# Fitting a helical minibinder to phosphoglycolate phosphatase

A surface that mixes charged and nonpolar side chains poses a double problem: a binder must cover the nonpolar groups while leaving each charge with water or a partner. This site on Sutterella phosphoglycolate phosphatase, built from helices and loops, was such a surface. All structures and outcomes here were predicted by computation, and none was tested by experiment.

Target sequence: MIRAALFDLDGTLVSSLPELAKGVEMLSRELGAPVPPEAVVGDMIGGGVRVLIDRLFLWWQGAGAKELPNFESTLQRLVAIWSGMSGDLIREIPGAFAGVQSLKEAGISVWLVTNKERGLTEAFLRERGIDALFNGLVAAGDCAHPKPAPDMLIKAITSAGAEASEAVMVGDSRNDALAARAAGIRAMLVESGYNEGVPLKEWARTAGFNEVFPSVKEVCEELLAQQGSRKCGN

Starting minibinder, 86 residues: STTEKVIKRAERIVNEIEEVALKSSGENFNEYFRIYSPVELLLDMFQRAAREGKKVTYEDFFKYFNIFKKYLRERGLYEKFKDILQ

Structure prediction before any mutation:
């Protein structure tokens, strides 16, 4: 019986690449650095902002940047740029919020577990009026190690009062899958995101992850069917 | 073709770094994953170029991987990964 469902945000519940890439474009132009195409930025997101800056710096150097700015100041400026943006380019993945709500109504504790910065995440949830949708949030910086380390997933299930065998991690990338494996938690992967530039289904097959769905909507339908079947079949 | 050979070499490097990261624990896991992520970006760039019909050369490969070697040296990680990068 599943008692807790953990969800990534970007690429899983919402399509945020255009918004995130716009911020990277603004940062790049302010610093006089090459501007990465949106698709390339799609390859950089998912591991958190520190990973993104590592990837951006490498890409900038390959694209001809002669000197790199200070890492920490660049990181802080990117977060500040994103914080000042309206969020207008972020879109719900169709059926995602209704799906999460349906799990909650079925008595499943629903948690957001994201490598996105806590401040950015909370601002987004408030702006969209969905902060009450989740029973809790584990964001970047809440634990010593972000996904794909298991720390954030373990924190979420502990807070939910669930064992690893009673939980599922729902995400769009290898970060989610590997974190779930490291935590001993079932992974249910979705094709709605970018998986850091790697086709998710092909990667998942090779890496031994058997549950891949088109989106969160289908994941939630599957979980509810399993919960109902278990009640009926017992 | 040269493009196929470059991509295969990049794929091997990515897979071996991933294996090292997955076998590690604690602070090493996060550090090695942060190293893995930029290399995977390079592989995707090469694969996308190839899907678009563009040639990927050993010059392209060495341009990026020399930058990555410098990145590793600055963090004291080059000796750990140098055999993989060959």
């Amino acid at each position: 019986m599943i008692r807790a469902a953990l969800f990534d945000l970007d690429g899983t519940l919402v399509s945020s690449l255009p918004e995130l890439a716009k911020g990277v474009e603004m940062l790049s132009r302010e610093l006089g650095a090459p501007v990465p195409p949106e698709a390339v930025v799609g390859d950089m997101i998912g591991g958190g902002v520190r990973v993104l800056i590592d990837r951006l710096f490498l890409w900038w150097q390959g694209a001809g940047a002669k000197e790199l700015p200070n890492f920490e100041s660049t990181l802080q400026r990117l977060v500040a740029i994103w914080s000042g943006m309206s969020g207008d380019l972020i879109r719900e993945i169709p059926g995602a919020f209704a799906g999460v709500q349906s799990l909650k109504e079925a008595g499943i504790s629903v948690w957001l577990v994201t490598n996105k910065e806590r401040g950015l995440t909370e601002a987004f949830l408030r702006e969209r009026g969905i902060d009450a949708l989740f029973n809790g949030l584990v964001a970047a910086g809440d634990c010593a190690h972000p996904k794909p380390a298991p720390d954030m997933l373990i924190k979420a299930i502990t807070s939910a009062g669930a064992e690893a065998s009673e939980a599922v991690m729902v995400g769009d990338s290898r970060n989610d899958a590997l974190a779930a494996r490291a935590a001993g938690i079932r992974a249910m992967l979705v094709e709605s995101g970018y998986n850091e530039g790697v086709p998710l289904k092909e990667w998942a097959r090779t890496a031994g992850f058997n549950e891949v769905f088109p989106s969160v909507k289908e994941v939630c339908e599957e979980l509810l069917a399993q919960q109902g079947s278990r009640k009926c079949g017992n | 073709s040269t493009t196929e050979k470059v991509i295969k070499r990049a794929e091997r490097i990515v897979n071996e770094i991933e294996e090292v990261a997955l076998k590690s624990s604690g602070e090493n896991f996060n550090e090695y994953f942060r190293i893995y992520s930029p290399v995977e970006l390079l592989l995707d760039m090469f694969q996308r170029a190839a899907r678009e019909g563009k040639k990927v050369t050993y010059e392209d490969f060495f341009k990026y991987f020399n930058i990555f070697k410098k990145y590793l040296r600055e963090r004291g990680l080059y000796e750990k990964f140098k055999d993989i990068l060959q």

Each design was made by substitution in the best binder so far, the parent, and compared with it.

## Design 1

Glu40 to Asp shortened an acidic side chain in helix 2 of the starting binder, which had no reliable pose on the target. Computed binding went down. The variant could not be placed either, so contacts offered no explanation.

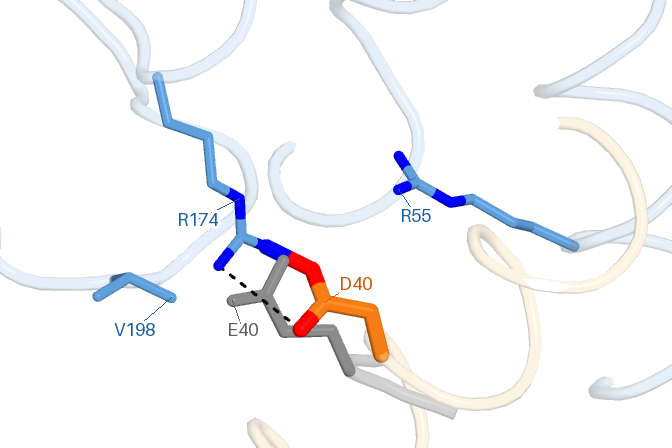
Glu40 to Asp, with the old side chain gray, the new one orange, and target Arg55, Arg174 and Val198 blue. Throughout, dashed lines are the polar contacts of just the one model drawn; the text goes by what most predictions agree on, which may be fewer bonds.

## Design 2

Met45 to Phe put a ring in place of a flexible helix 2 side chain with no assignable contacts. Predicted affinity was lower. The pose remained uncertain, as did the cause.

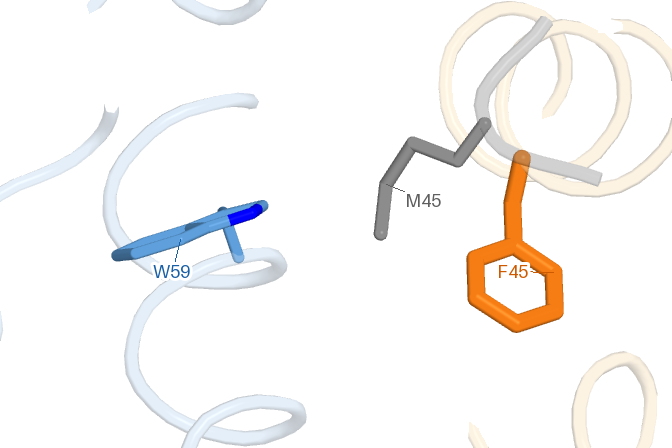
Met45 to Phe beside target Trp59.

## Design 3

Glu27 to Asp shortened a loop residue, also without known partners. The predicted effect was negative, and again no dependable structure showed why.

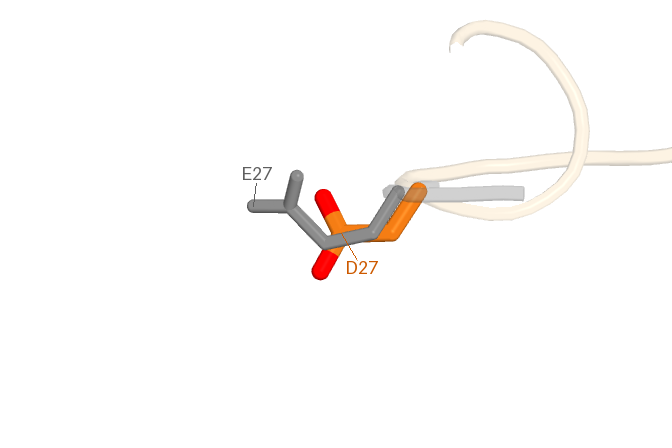
Glu27 to Asp, with the old binder overlaid on the new pose and no target residue nearby.

## Design 4

Leu41 to Phe enlarged a nonpolar residue in helix 2 of the still unplaced parent. Computed binding went up sharply, and this design became the parent. In a now well-defined pose, Phe41 lay against target Asp43, Met44, Arg55 and Trp59. In this background, the added nonpolar surface probably helped seat the helix.

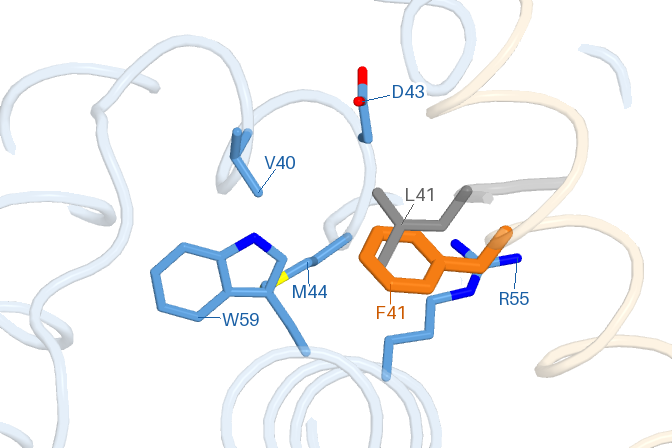
Leu41 to Phe among target Val40, Asp43, Met44, Arg55 and Trp59.

## Design 5

Arg48 to Glu reversed the charge of a helix 2 residue that touched target Ala39 and Val40 and formed a salt bridge with Asp43. Predicted affinity was much lower, and the pose became unreliable. An attraction to target Asp43 had presumably turned into repulsion.

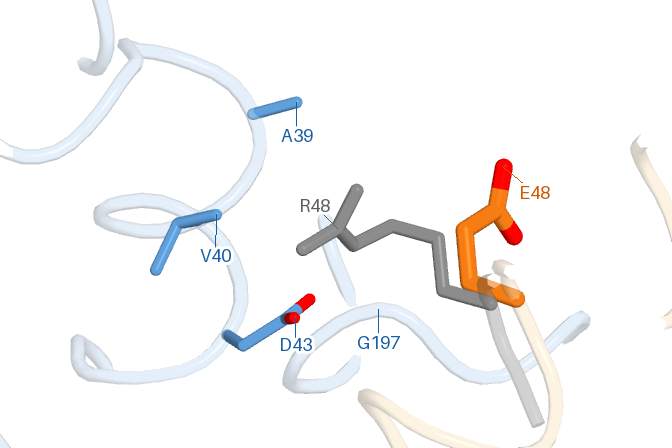
Arg48 to Glu, overlaid on the parent's pose, with target Ala39, Val40, Asp43 and Gly197.

## Design 6

Phe29 to Gln, Phe33 to Tyr and Asp44 to Leu in helix 2 accompanied Ile67 to Val in helix 3. On the target, Phe29 had touched His145, Ala149 and Pro150; Phe33, Lys147 and Pro148; and Ile67, Leu58 and Gln61. Asp44 had paired with target Arg174 and touched Val198.

Computed binding went down. Gln29 and Tyr33 made no lasting contacts, Leu44 kept only target Val198, and Val67 retained both partners. Losing the loop contacts and the salt bridge may have mattered, but no single substitution could be blamed.

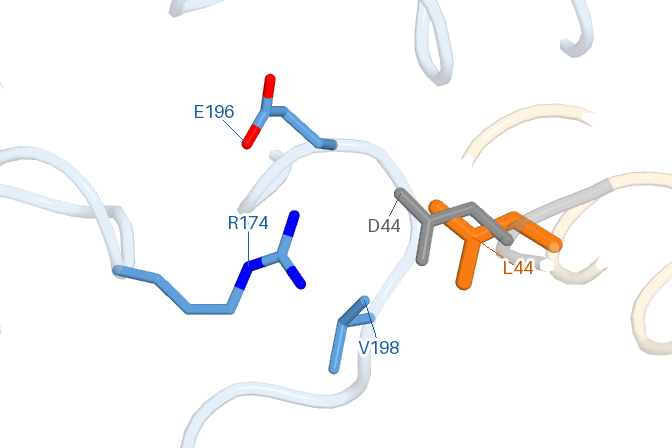
Asp44 to Leu near target Arg174, Glu196 and Val198.

## Design 7

Phe41 to Tyr added a hydroxyl to the ring lying against target Asp43, Met44, Arg55 and Trp59. The predicted effect was strongly negative. Tyr41 lost Trp59, and binder Glu40 lost a salt bridge to target Arg55. The hydroxyl was probably costly to bury without a hydrogen-bond partner.

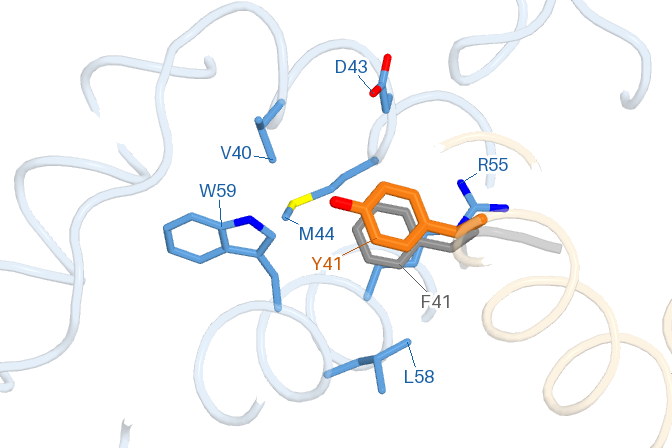
Phe41 to Tyr among target Asp43, Met44, Arg55 and Trp59.

## Design 8

Ser37 to Phe and Arg48 to Leu in helix 2 joined Tyr64 to Ser and Tyr71 to Lys in helix 3. Ser37 had hydrogen-bonded to target Arg55, and Arg48 had paired with target Asp43. Tyr64 had touched target Gly62, and Tyr71 target Asp54 and Leu58.

Predicted affinity was far lower, and no credible pose remained. Several polar and packing contacts had been disturbed at once, so their contributions could not be separated.

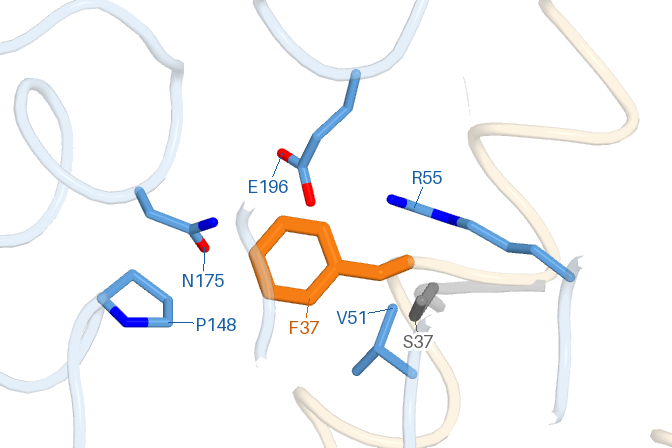
Ser37 to Phe with target Val51, Arg55, Pro148, Asn175 and Glu196.

## Design 9

Pro38 to Val replaced a helix 2 residue resting on target Leu58. Computed binding went up, and the substitution was carried forward. Val38 touched target Asp54, which gained a salt bridge from binder Arg34, while binder Leu42 reached target Leu58. A few contacts lapsed, including the side-chain hydrogen bond of binder Ser37. Proline lacks a backbone amide hydrogen, so replacing it may have let the helix settle more favorably.

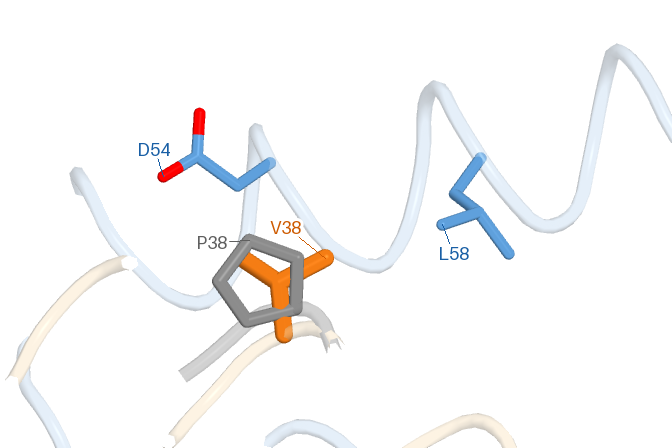
Pro38 to Val beside target Asp54 and Leu58.

## Design 10

Phe41 to Glu exchanged the ring contacting target Asp43, Met44, Arg55 and Trp59 for a carboxylate. Computed binding fell steeply. Glu41 touched target Met44, Arg55 and Leu58 but lost Asp43 and Trp59. Stripping water from a charge in this partly nonpolar patch was the likely penalty.

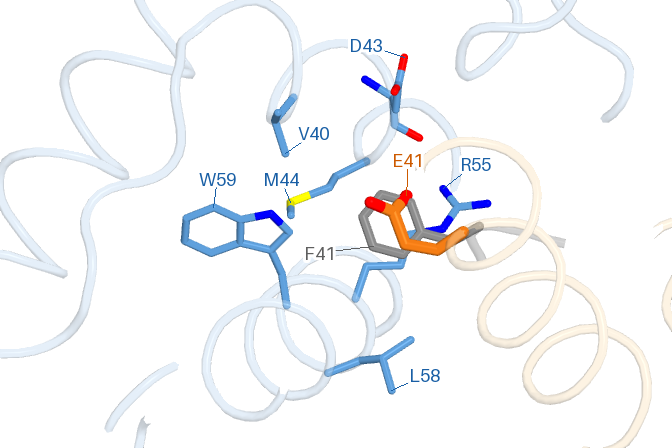
Phe41 to Glu among target Asp43, Met44, Arg55, Leu58 and Trp59.

## Design 11

Tyr71 to Arg altered a helix 3 residue hydrogen-bonded to target Asp54. Predicted affinity was about the same, and the parent stayed. Arg71 lay along target Phe57 and Leu58 and hydrogen-bonded to Gln61, apparently an even trade.

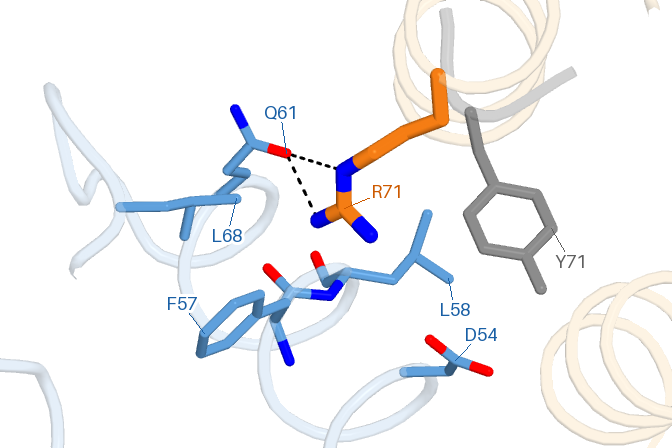
Tyr71 to Arg near target Asp54, Phe57, Leu58 and Gln61.

## Design 12

Helix 2 received Ser37 to Gly, Glu40 to Asp, Phe41 to Lys and Asp44 to Ala. The Ser37 backbone had hydrogen-bonded to target Arg55, both acids had paired with target Arg174, and Phe41 had covered the patch around target Met44 and Trp59.

The predicted effect was large and negative. Gly37 and Asp40 preserved the earlier bonds, although Asp40 approached the like charge of target Glu196. Lys41 kept only target Met44 and Arg55, and Ala44 lost the salt bridge. A charge at position 41 was a plausible cause, though not isolated here.

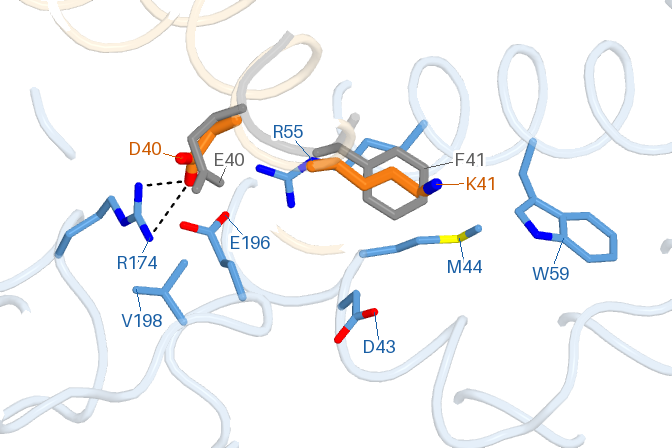
Phe41 to Lys and Glu40 to Asp with target Met44, Arg55, Trp59, Arg174 and Glu196.

## Design 13

Ser37 to Gly and Glu40 to Asp were combined with Phe41 to Leu and Leu42 to Ile. The first three positions began with the same parent contacts as before, and Leu42 had touched target Leu58.

Predicted affinity was higher, making this the parent. Gly37 kept its backbone bond, and Asp40 bridged both target Arg55 and Arg174. Leu41 contacted target Asp43, Met44, Arg55 and Leu58, the last also touched by binder Ile42 and Val38. The double salt bridge and nonpolar cluster may both have helped, but the credit belonged to the set.

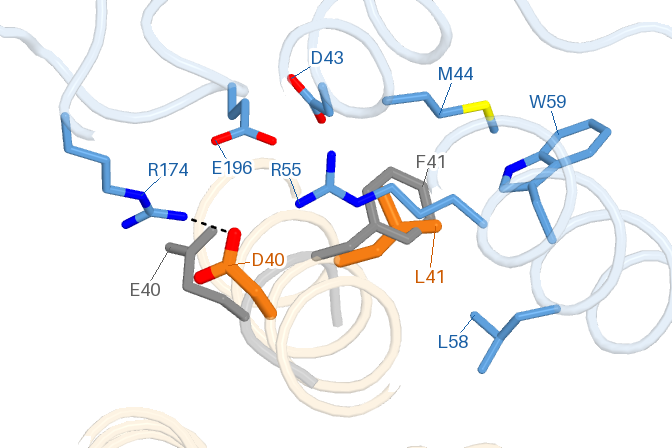
Phe41 to Leu and Glu40 to Asp with target Asp43, Met44, Arg55, Leu58 and Arg174.

## Design 14

Phe62 to Asp changed a helix 3 residue without persistent target contacts. Computed binding hardly moved, and Phe62 was retained. Asp62 found no partner either, consistent with a position outside the interface.

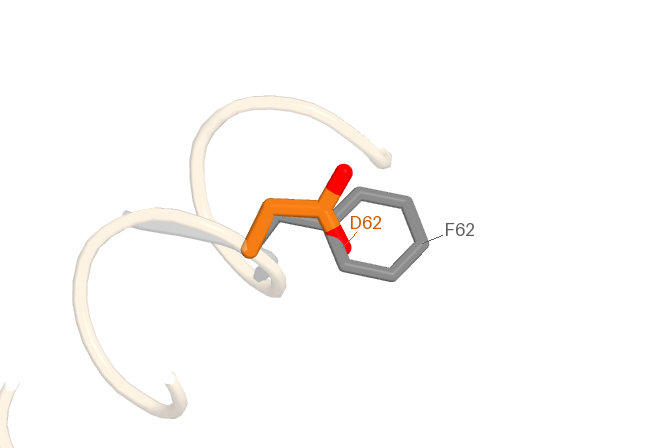
Phe62 to Asp, with no target residue nearby.

## Design 15

Lys23 to Asn in helix 1 came with Ile35 to Ala, Asp40 to Leu and Asp44 to Leu in helix 2. Only the acids had engaged the target, Asp40 pairing with its Arg55 and Arg174, and Asp44 touching its Asp43.

The predicted effect was roughly neutral, leaving the parent in place. Leu40 merely grazed the arginines, while Leu44 still touched target Asp43. Either the salt bridges offered little net gain over hydration, or other substitutions offset their loss.

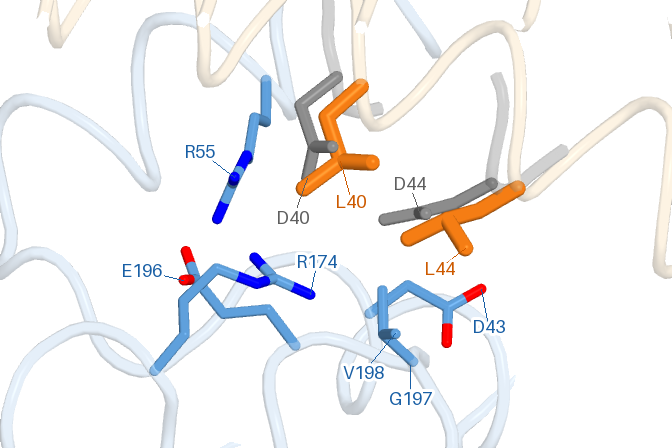
Asp44 to Leu and Asp40 to Leu with target Asp43, Arg55, Arg174 and Val198.

## Design 16

Tyr71 to Arg was repeated in the newer parent, where the tyrosine still hydrogen-bonded to target Asp54. Predicted affinity was essentially unchanged, and tyrosine stayed. Arg71 bonded to target Gln61 and the Asp54 backbone, suggesting that either side chain could find polar partners here.

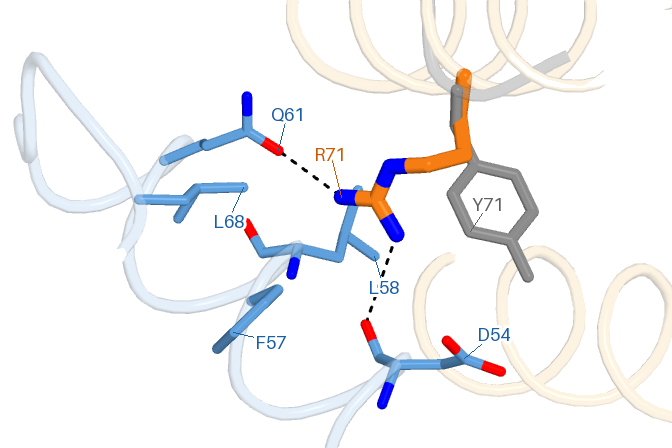
Tyr71 to Arg with target Asp54, Phe57, Leu58 and Gln61.

## Design 17

Tyr64 to Arg replaced a helix 3 ring lying on target Gly62. Computed binding went down markedly. Arg64 still touched Gly62, but binder Leu41 lost target Met44. These modest changes did not explain so large a drop; perhaps the ring had helped position the binder's helices.

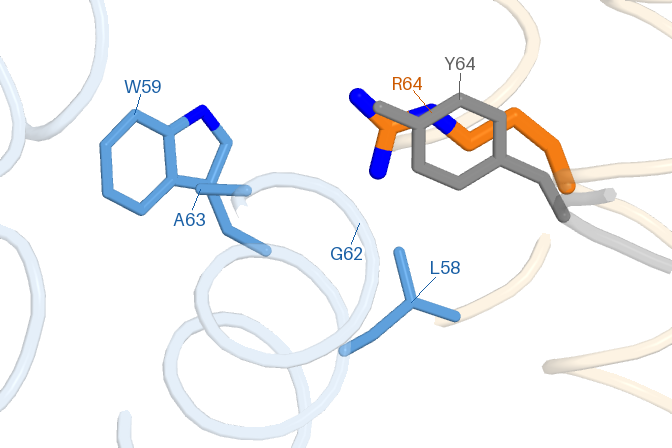
Tyr64 to Arg near target Leu58, Trp59, Gly62 and Ala63.

## Design 18

Phe33 to Lys replaced a helix 2 ring set against target Val51 and Pro148. Predicted affinity was lower. Lys33 touched target Pro146 and Pro148 and hydrogen-bonded to the Gly47 backbone, but lost Val51. Binder Asn30 and Arg48 also gave up hydrogen bonds. The new polar contact probably could not repay the lost aromatic packing.

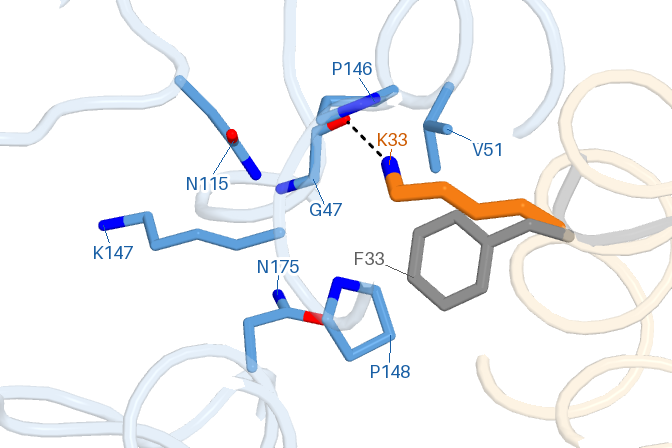
Phe33 to Lys with target Gly47, Val51, Pro146 and Pro148.

## What the target asked of a binder

Design 13 was the best overall, with predicted affinity far above the start. It carried Ser37 to Gly, Pro38 to Val, Glu40 to Asp and Leu42 to Ile, with position 41 back at leucine.

Final sequence: STTEKVIKRAERIVNEIEEVALKSSGENFNEYFRIYGVVDLILDMFQRAAREGKKVTYEDFFKYFNIFKKYLRERGLYEKFKDILQ

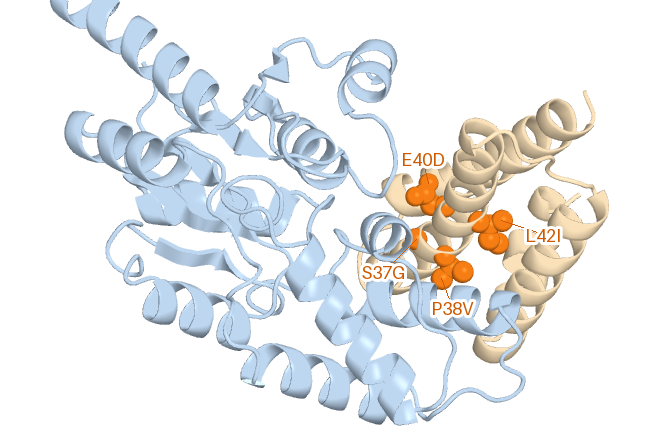
The final complex, with the target pale blue, the binder pale orange and side chains differing from the start as orange spheres.

Helix 2 carried most of the modelled interface, supported by helix 3. At binder position 41, facing target Met44 and Arg55, the predictions favored a nonpolar side chain: phenylalanine in the starting background, or leucine alongside altered neighbors. They also favored valine over proline at 38, which joined Ile42 and Ile67 around target Leu58. The best design kept phenylalanines at 29 and 33 against the target's Pro148 loop, Arg48 opposite target Asp43, and Tyr64 over target Gly62.

Binder Asp40 complemented the target's arginines but was replaceable in one combination, and position 71 accepted tyrosine or arginine. The predictions argued against a hydroxyl or charge at 41, an acid at 48, and exchanging the rings at 33 or 64 for flexible, positively charged side chains.